# Fitting a nanobody to a helix-turn-helix protein

A phenylalanine stood out on one helix of the target, a helix-turn-helix domain-containing protein from Lactobacillus. Its ring lay among isoleucine and leucine side chains, with an aspartate and an arginine close by, so an approaching nanobody met greasy and charged surface side by side.

The target sequence: MKIGQALKEERQKLGLTQEQMIKGIINKGHYSKIERGLESTSIDTLFRILLKHHIDISDFFNKVKDN

The starting nanobody: QVQLVESGGGSVQAGGSLRLSCAASGVIDRLLFMGWFRQAPGKQREFVAAIIWSSGRTYYADSVKGRFTITRDNAKNTMYLQMDSLKPEDTAVYYCNAIERDSSGNYRDYWGQGTQVTVSS

Every structure and every effect on binding described here came from computational prediction, not from measurement. Residues are numbered sequentially along each chain, without an antibody numbering scheme. Each mutant was built on the best design so far, called the parent, and compared with it.

## CDR1, CDR3 and the hydrophobic patch

With F33Y, the binder's predicted hold on the target was about unchanged. F33, in the CDR1 loop, rested against target F47 and I57, and tyrosine did the same. The ring apparently did the work, while the added hydroxyl found no partner. The parent kept its phenylalanine.

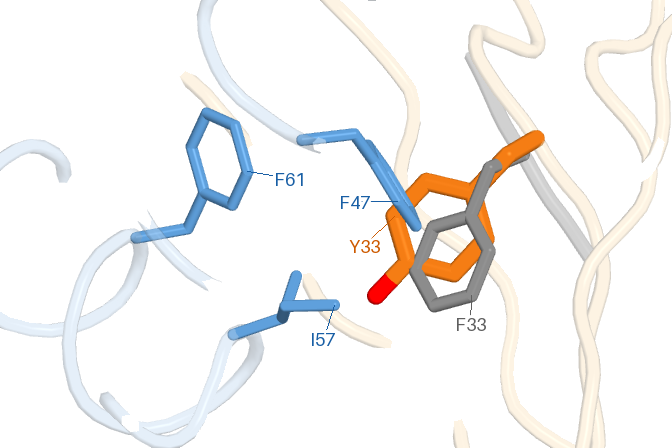
F33Y beside target F47, I57 and F61, with the old side chain in gray, the new one in orange and target residues in blue. Each close-up shows one of several predicted models, with close polar atoms joined by dashes; the text follows the consensus of the predictions, so the two can differ.

Introduced together, F33I, I99L and Y107N severely compromised the predicted affinity. In the parent's CDR3 loop, I99 touched target F61, and Y107 lay across target I3, F61, V64 and K65. The mutant could not be placed reliably. Stripping aromatic rings from a hydrophobic interface was a plausible cause, though no single mutation could be blamed.

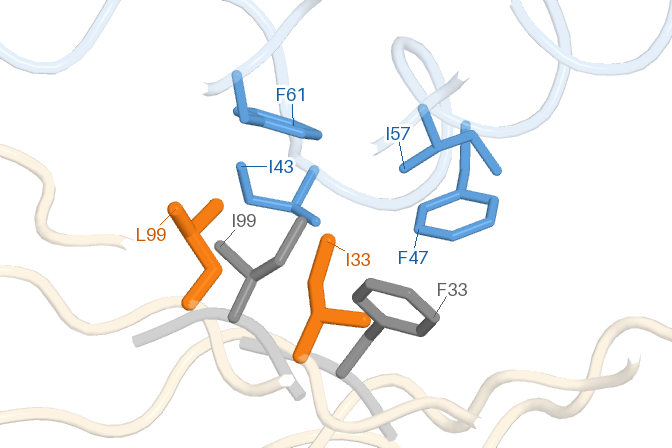
F33I and I99L near target I43, F47, I57 and F61.

Modeling suggested that the binder retained its affinity after N106R. This CDR3 asparagine only grazed target K65, and arginine only grazed target N67. A position so peripheral seemed to have little to gain or lose, and the mutation was not adopted.

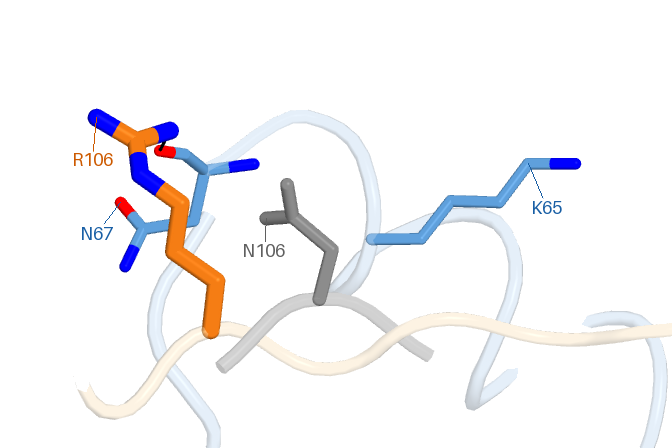
N106R with target K65 and N67.

Engineered into the parent, Y107K greatly loosened predicted binding. The tyrosine had covered target I3, F61, V64 and K65, whereas the lysine mutant had no dependable binding mode. A flexible, charged chain was probably a poor substitute for a broad ring on this mostly nonpolar surface, especially beside the target's own lysine.

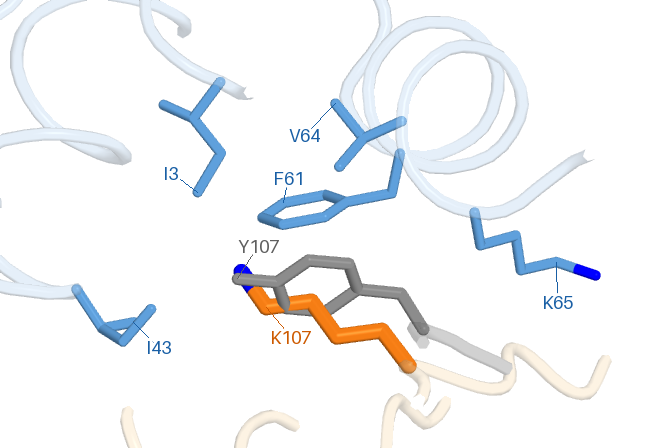
Y107K, laid onto the parent's pose, among target I3, I43, F61, V64 and K65.

Had L32F and D109A been adopted, the target would have been held far more weakly, according to the prediction. Binder L32 in CDR1 had leaned on target I43, and D109 in CDR3 had hydrogen-bonded to target S58. Alanine cannot make that side-chain bond, and phenylalanine needs more room than leucine, but the mutant's structure was too uncertain to show which mattered.

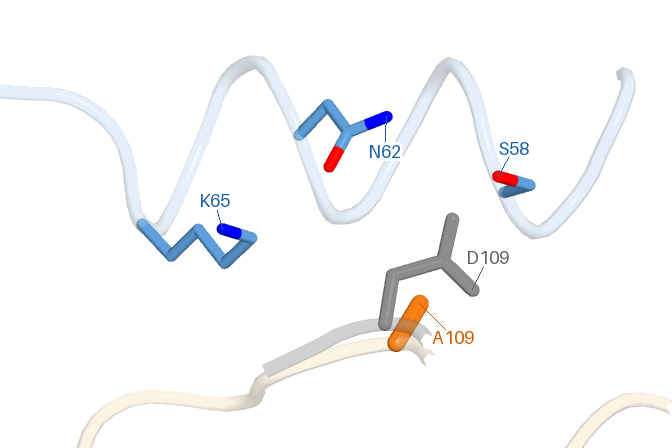
D109A, overlaid on the parent's pose, near target S58, N62 and K65.

What L32F, Y107E and R108Y did to computed binding was weaken it sharply. Binder R108 in CDR3 had only brushed target K65, while L32 and Y107 both supplied hydrophobic packing. No convincing complex emerged. A charge in place of the ring at 107 echoed Y107K, although the accompanying mutations may have added to the damage.

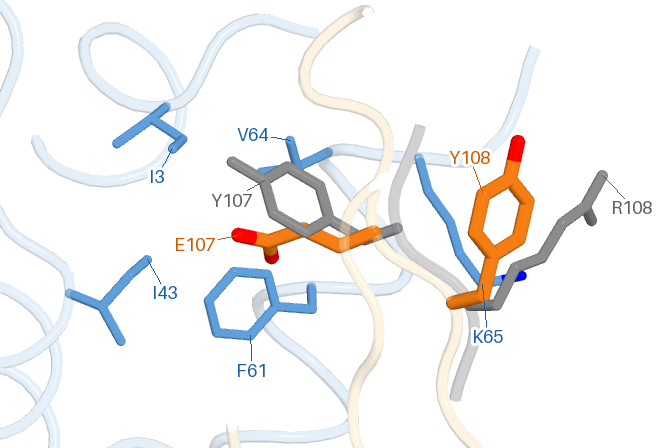
Y107E and R108Y, placed on the parent's pose, with target I3, F61, V64 and K65.

With F33M, the modelled hold on the target loosened, and the binder's placement became uncertain. Methionine is hydrophobic, but it is flexible and lacks the flat face that F33 had presented to target F47 and I57. Set beside the tolerated tyrosine, this suggested that position 33 needed an aromatic ring. The starting design remained the parent.

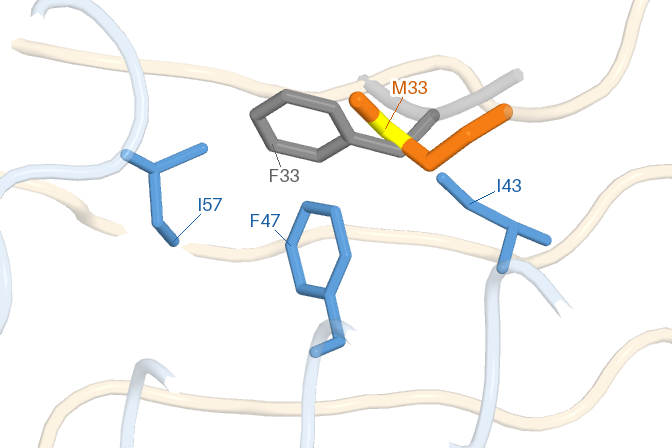
F33M next to target I43, F47 and I57.

## Polar edges and the rings between them

Introduced into the binder, R57N and I99L improved the predicted affinity, and this mutant became the parent. In CDR2, R57 had scarcely reached target D44, whereas the shorter asparagine settled against it and formed a hydrogen bond. Leucine at 99 kept isoleucine's contact with target F61.

The surroundings shifted too. Binder framework residues F37 and F47 gained contacts with target S58 and F47, respectively, and binder D109 traded its hydrogen bond to target S58 for contact with K65. Binder F33 lost touch with target I57, and binder R45 lost its salt bridge to target D56. The new bond to D44 was an appealing explanation, but either mutation could have driven the gain.

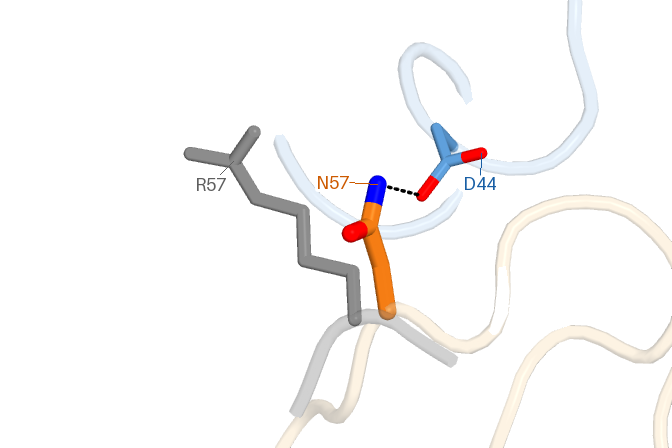
R57N beside target D44.

Engineered into this new parent, L32W and D109W loosened predicted binding. Binder L32 by now only skimmed target I43, and tryptophan reached both I3 and I43. At 109, tryptophan lay against target F61 and hydrogen-bonded to N62, but gave up the aspartate's salt bridge to K65. The lost charge pair or the cost of fitting such bulky rings may have outweighed the new contacts.

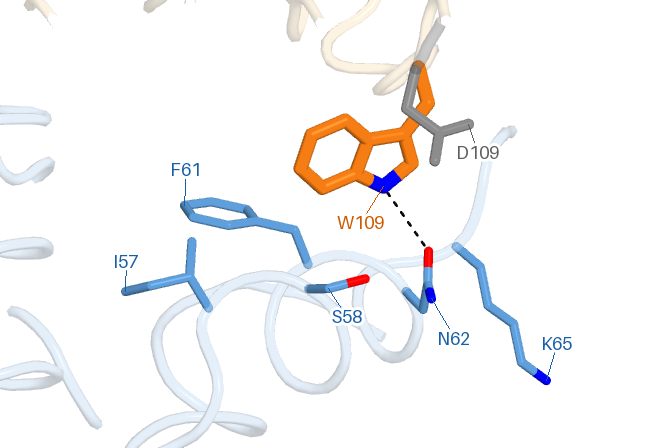
D109W among target I57, S58, F61, N62 and K65.

A binder carrying N57K was expected to hold the target much more weakly. Lysine formed a salt bridge with target D44, but it also brought its positive charge close to target R48. Binder I52 and S55 lost their contacts with D44, and binder F47 parted from target F47, although binder W111 gained contact with target S58. With both arginine and lysine found in poorer designs, this spot seemed to suit a small, neutral hydrogen bond donor.

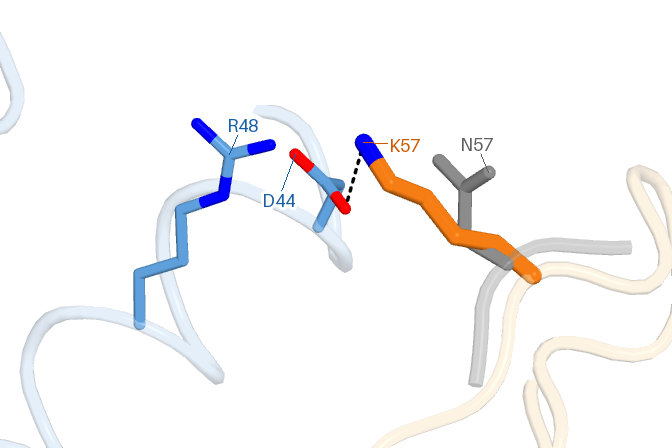
N57K with target D44 and R48.

The predicted effect of F33L with Y107W was to weaken binding greatly. In this parent, F33 nestled among target I43, F47 and F61, while Y107 met target I3, V64 and K65. The mutant yielded no trustworthy arrangement. Leucine removed the ring at 33 and tryptophan enlarged the one at 107, so either could have spoiled the fit.

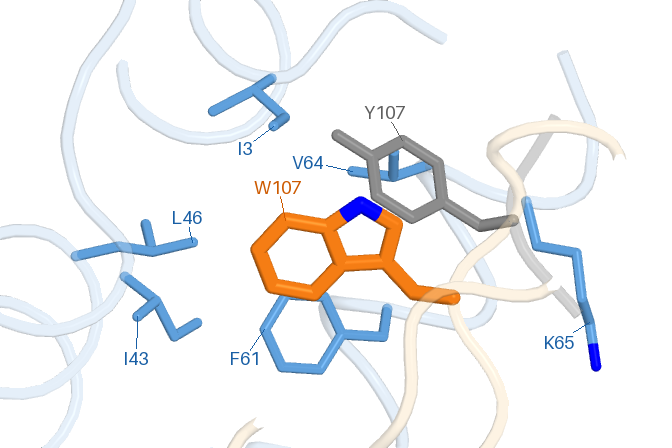
Y107W near target I3, I43, L46, F61, V64 and K65.

With F33E and Y59H, the computed hold loosened drastically, leaving no well-defined complex. Binder Y59 in CDR2 had hydrogen-bonded to target D44 while lying along F47, R48 and L51. The shorter histidine would probably struggle to do both jobs, and glutamate at 33 would put a charge into the hydrophobic patch. Their separate costs remained unknown.

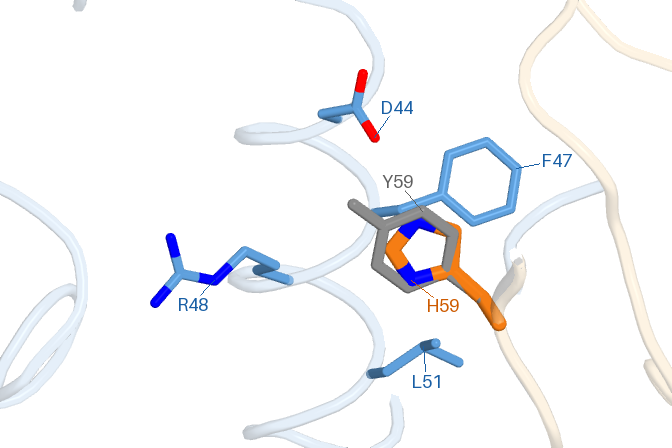
Y59H, laid onto the parent's pose, with target D44, F47, R48 and L51.

On its own, D109Q gave an improved predicted affinity and was carried forward. Aspartate had formed a salt bridge with target K65. Glutamine instead sat against target S58, hydrogen-bonding to its backbone and to N62. Binder F33 regained target I57 as binder F37 lost it, and binder W111 came to rest on S58. An amide can donate hydrogen bonds as well as accept them, which, with glutamine's extra reach, probably suited this edge better than a carboxylate.

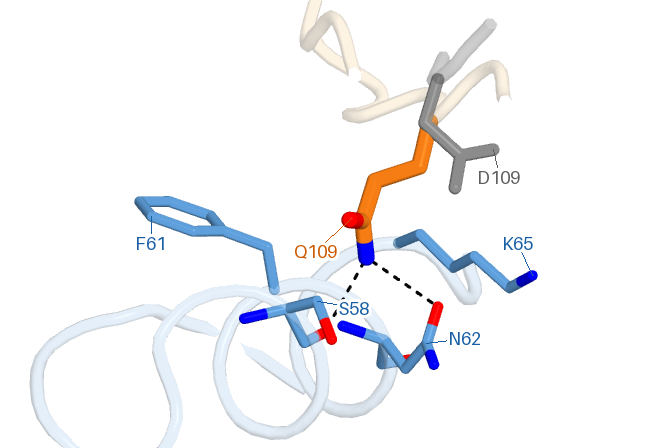
D109Q beside target S58, F61, N62 and K65.

Modeling suggested that, upon I52K and S55P, the binder lost much of its affinity. In CDR2, I52 had pressed against target I43 and F47, while S55 made only glancing contact with D44. The mutant's position on the target was unresolved. Lysine brought charge to a nonpolar contact, and proline removed a hydroxyl and may have distorted the loop, so both were suspects.

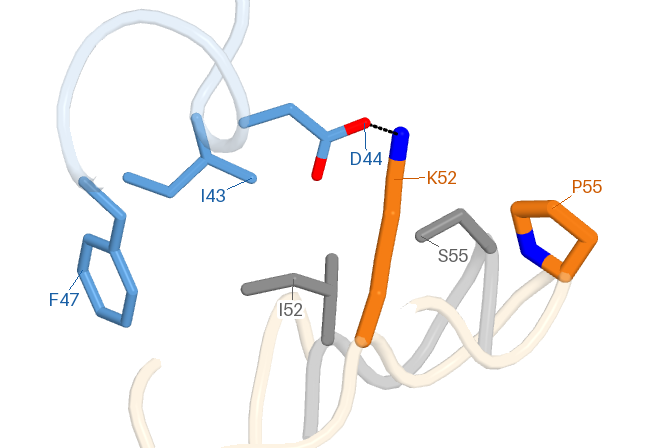
I52K and S55P near target I43, D44 and F47.

## Along CDR3 and across to CDR1

Engineered into the parent, L99I, N106R and Q109D loosened predicted binding by a wide margin. Isoleucine still touched target F61, and residue 106 merely exchanged faint contacts with target K65 and N67 for one with D66. Aspartate at 109 hydrogen-bonded to target S58 but lacked glutamine's bonds to the S58 backbone and N62. That loss agreed with the D109Q result, though the side-chain shape at 99 may also have counted.

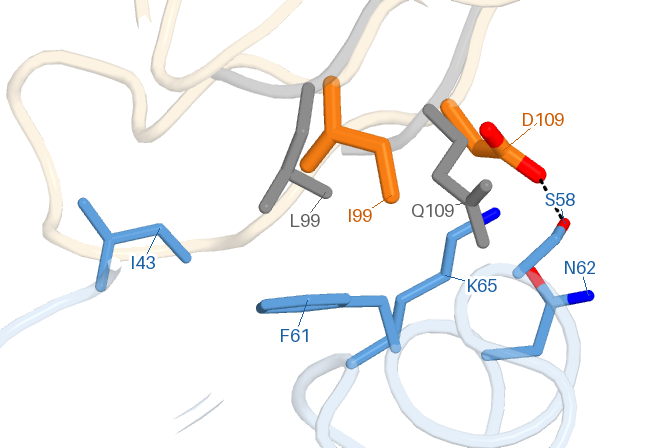
Q109D and L99I with target I43, S58, F61, N62 and K65.

With F33Y, R101L and N106R in place, the target was predicted to be held more tightly, and this mutant became the parent. Y33 kept the phenylalanine's contacts with target I43, F47, I57 and F61. Neither arginine nor leucine at CDR3 position 101 had a steady partner on the target, R106 only brushed target D66, and binder F47 lost contact with target I57.

These contacts did not explain the gain. F33Y and N106R had each been neutral in the starting design, but the background had since changed and R101L was never tried alone, so the credit belonged to the combination.

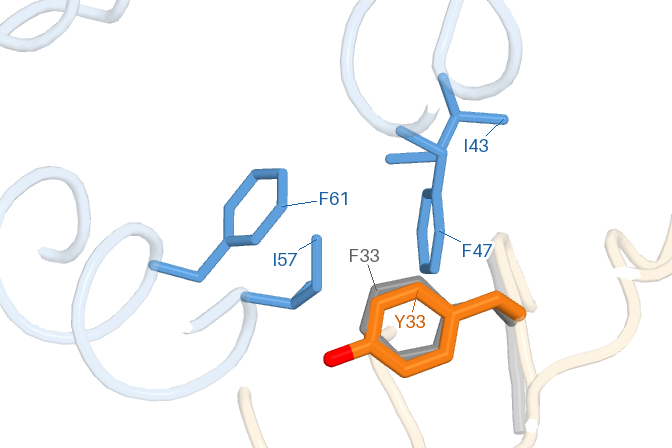
F33Y among target I43, F47, I57 and F61.

What Y33T, L99Q and R106I did to modelled binding was weaken it severely, with no credible docking left. Threonine was probably too small to replace the ring in the hydrophobic patch, and glutamine put a polar group where L99 had met target F61. Those seemed likelier causes than the change at peripheral position 106, though the mutations were not separated.

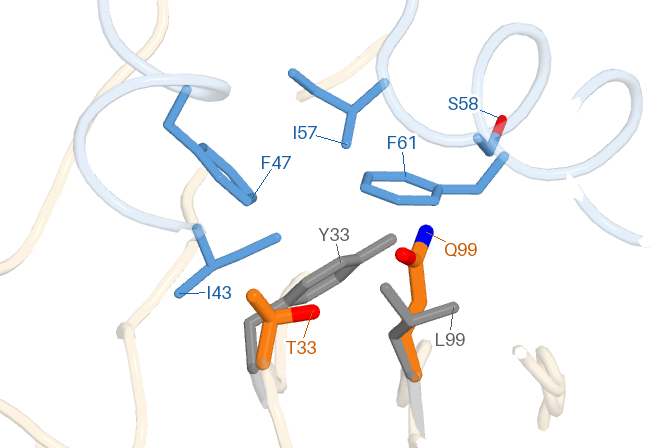
Y33T and L99Q, overlaid on the parent's pose, with target I43, F47, I57, S58 and F61.

With R106K and Q109R, the predicted hold loosened, and the parent was kept. Lysine at 106 stayed at the fringe, grazing target K65 and D66. Arginine at 109 lay against target F61 and N62 and hydrogen-bonded to the backbone of F61 and V64, abandoning glutamine's bonds to S58 and N62. As with tryptophan here, new contacts may have been worth less than those they replaced.

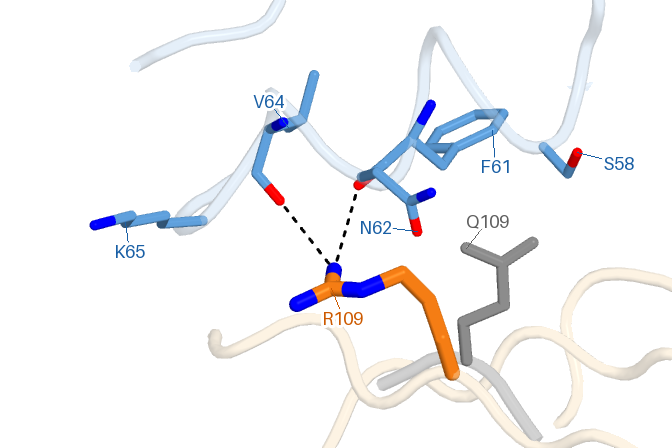
Q109R near target S58, F61, N62, V64 and K65.

## The interface as a whole

The best design carried F33Y, R57N, I99L, R101L, N106R and D109Q. It was predicted to bind far better than the starting nanobody, and its interface was modelled with confidence.

Its sequence: QVQLVESGGGSVQAGGSLRLSCAASGVIDRLLYMGWFRQAPGKQREFVAAIIWSSGNTYYADSVKGRFTITRDNAKNTMYLQMDSLKPEDTAVYYCNALELDSSGRYRQYWGQGTQVTVSS

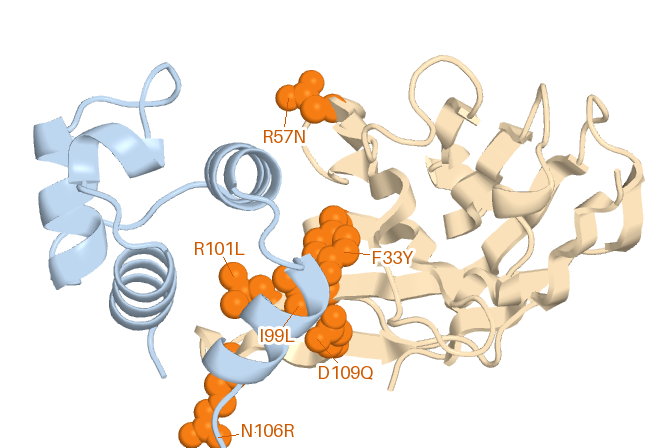
The whole final complex, with the target in pale blue, the binder in pale orange and the side chains that differ from the start as orange spheres.

The predictions favored aromatic and aliphatic cover for the target's hydrophobic patch. That meant phenylalanine or tyrosine at binder position 33 against target I43, F47, I57 and F61, and tyrosine at 107 over target I3, F61 and V64. Binder L99 and I52 supported these rings, while binder F47 and A50 helped enclose target F47.

At the edges, they favored neutral hydrogen-bonding side chains. Binder S55, N57 and Y59 gathered around target D44, and binder Q109 linked target S58 and N62. The binder's framework completed that side, with F37 and W111 against target S58 and R45 paired with target D59, though these positions were never varied. Binder positions 101 and 106 made little or no direct contact.

The changes to avoid, by these predictions, were removing the ring at 33 or 107, putting charged or polar groups into the hydrophobic contacts, and placing a positive charge at 57 near target R48. Mutants with tryptophan or arginine at 109 also fell short, though neither was tried alone. At both 57 and 109, a well-placed amide was favored over a side chain that made a salt bridge.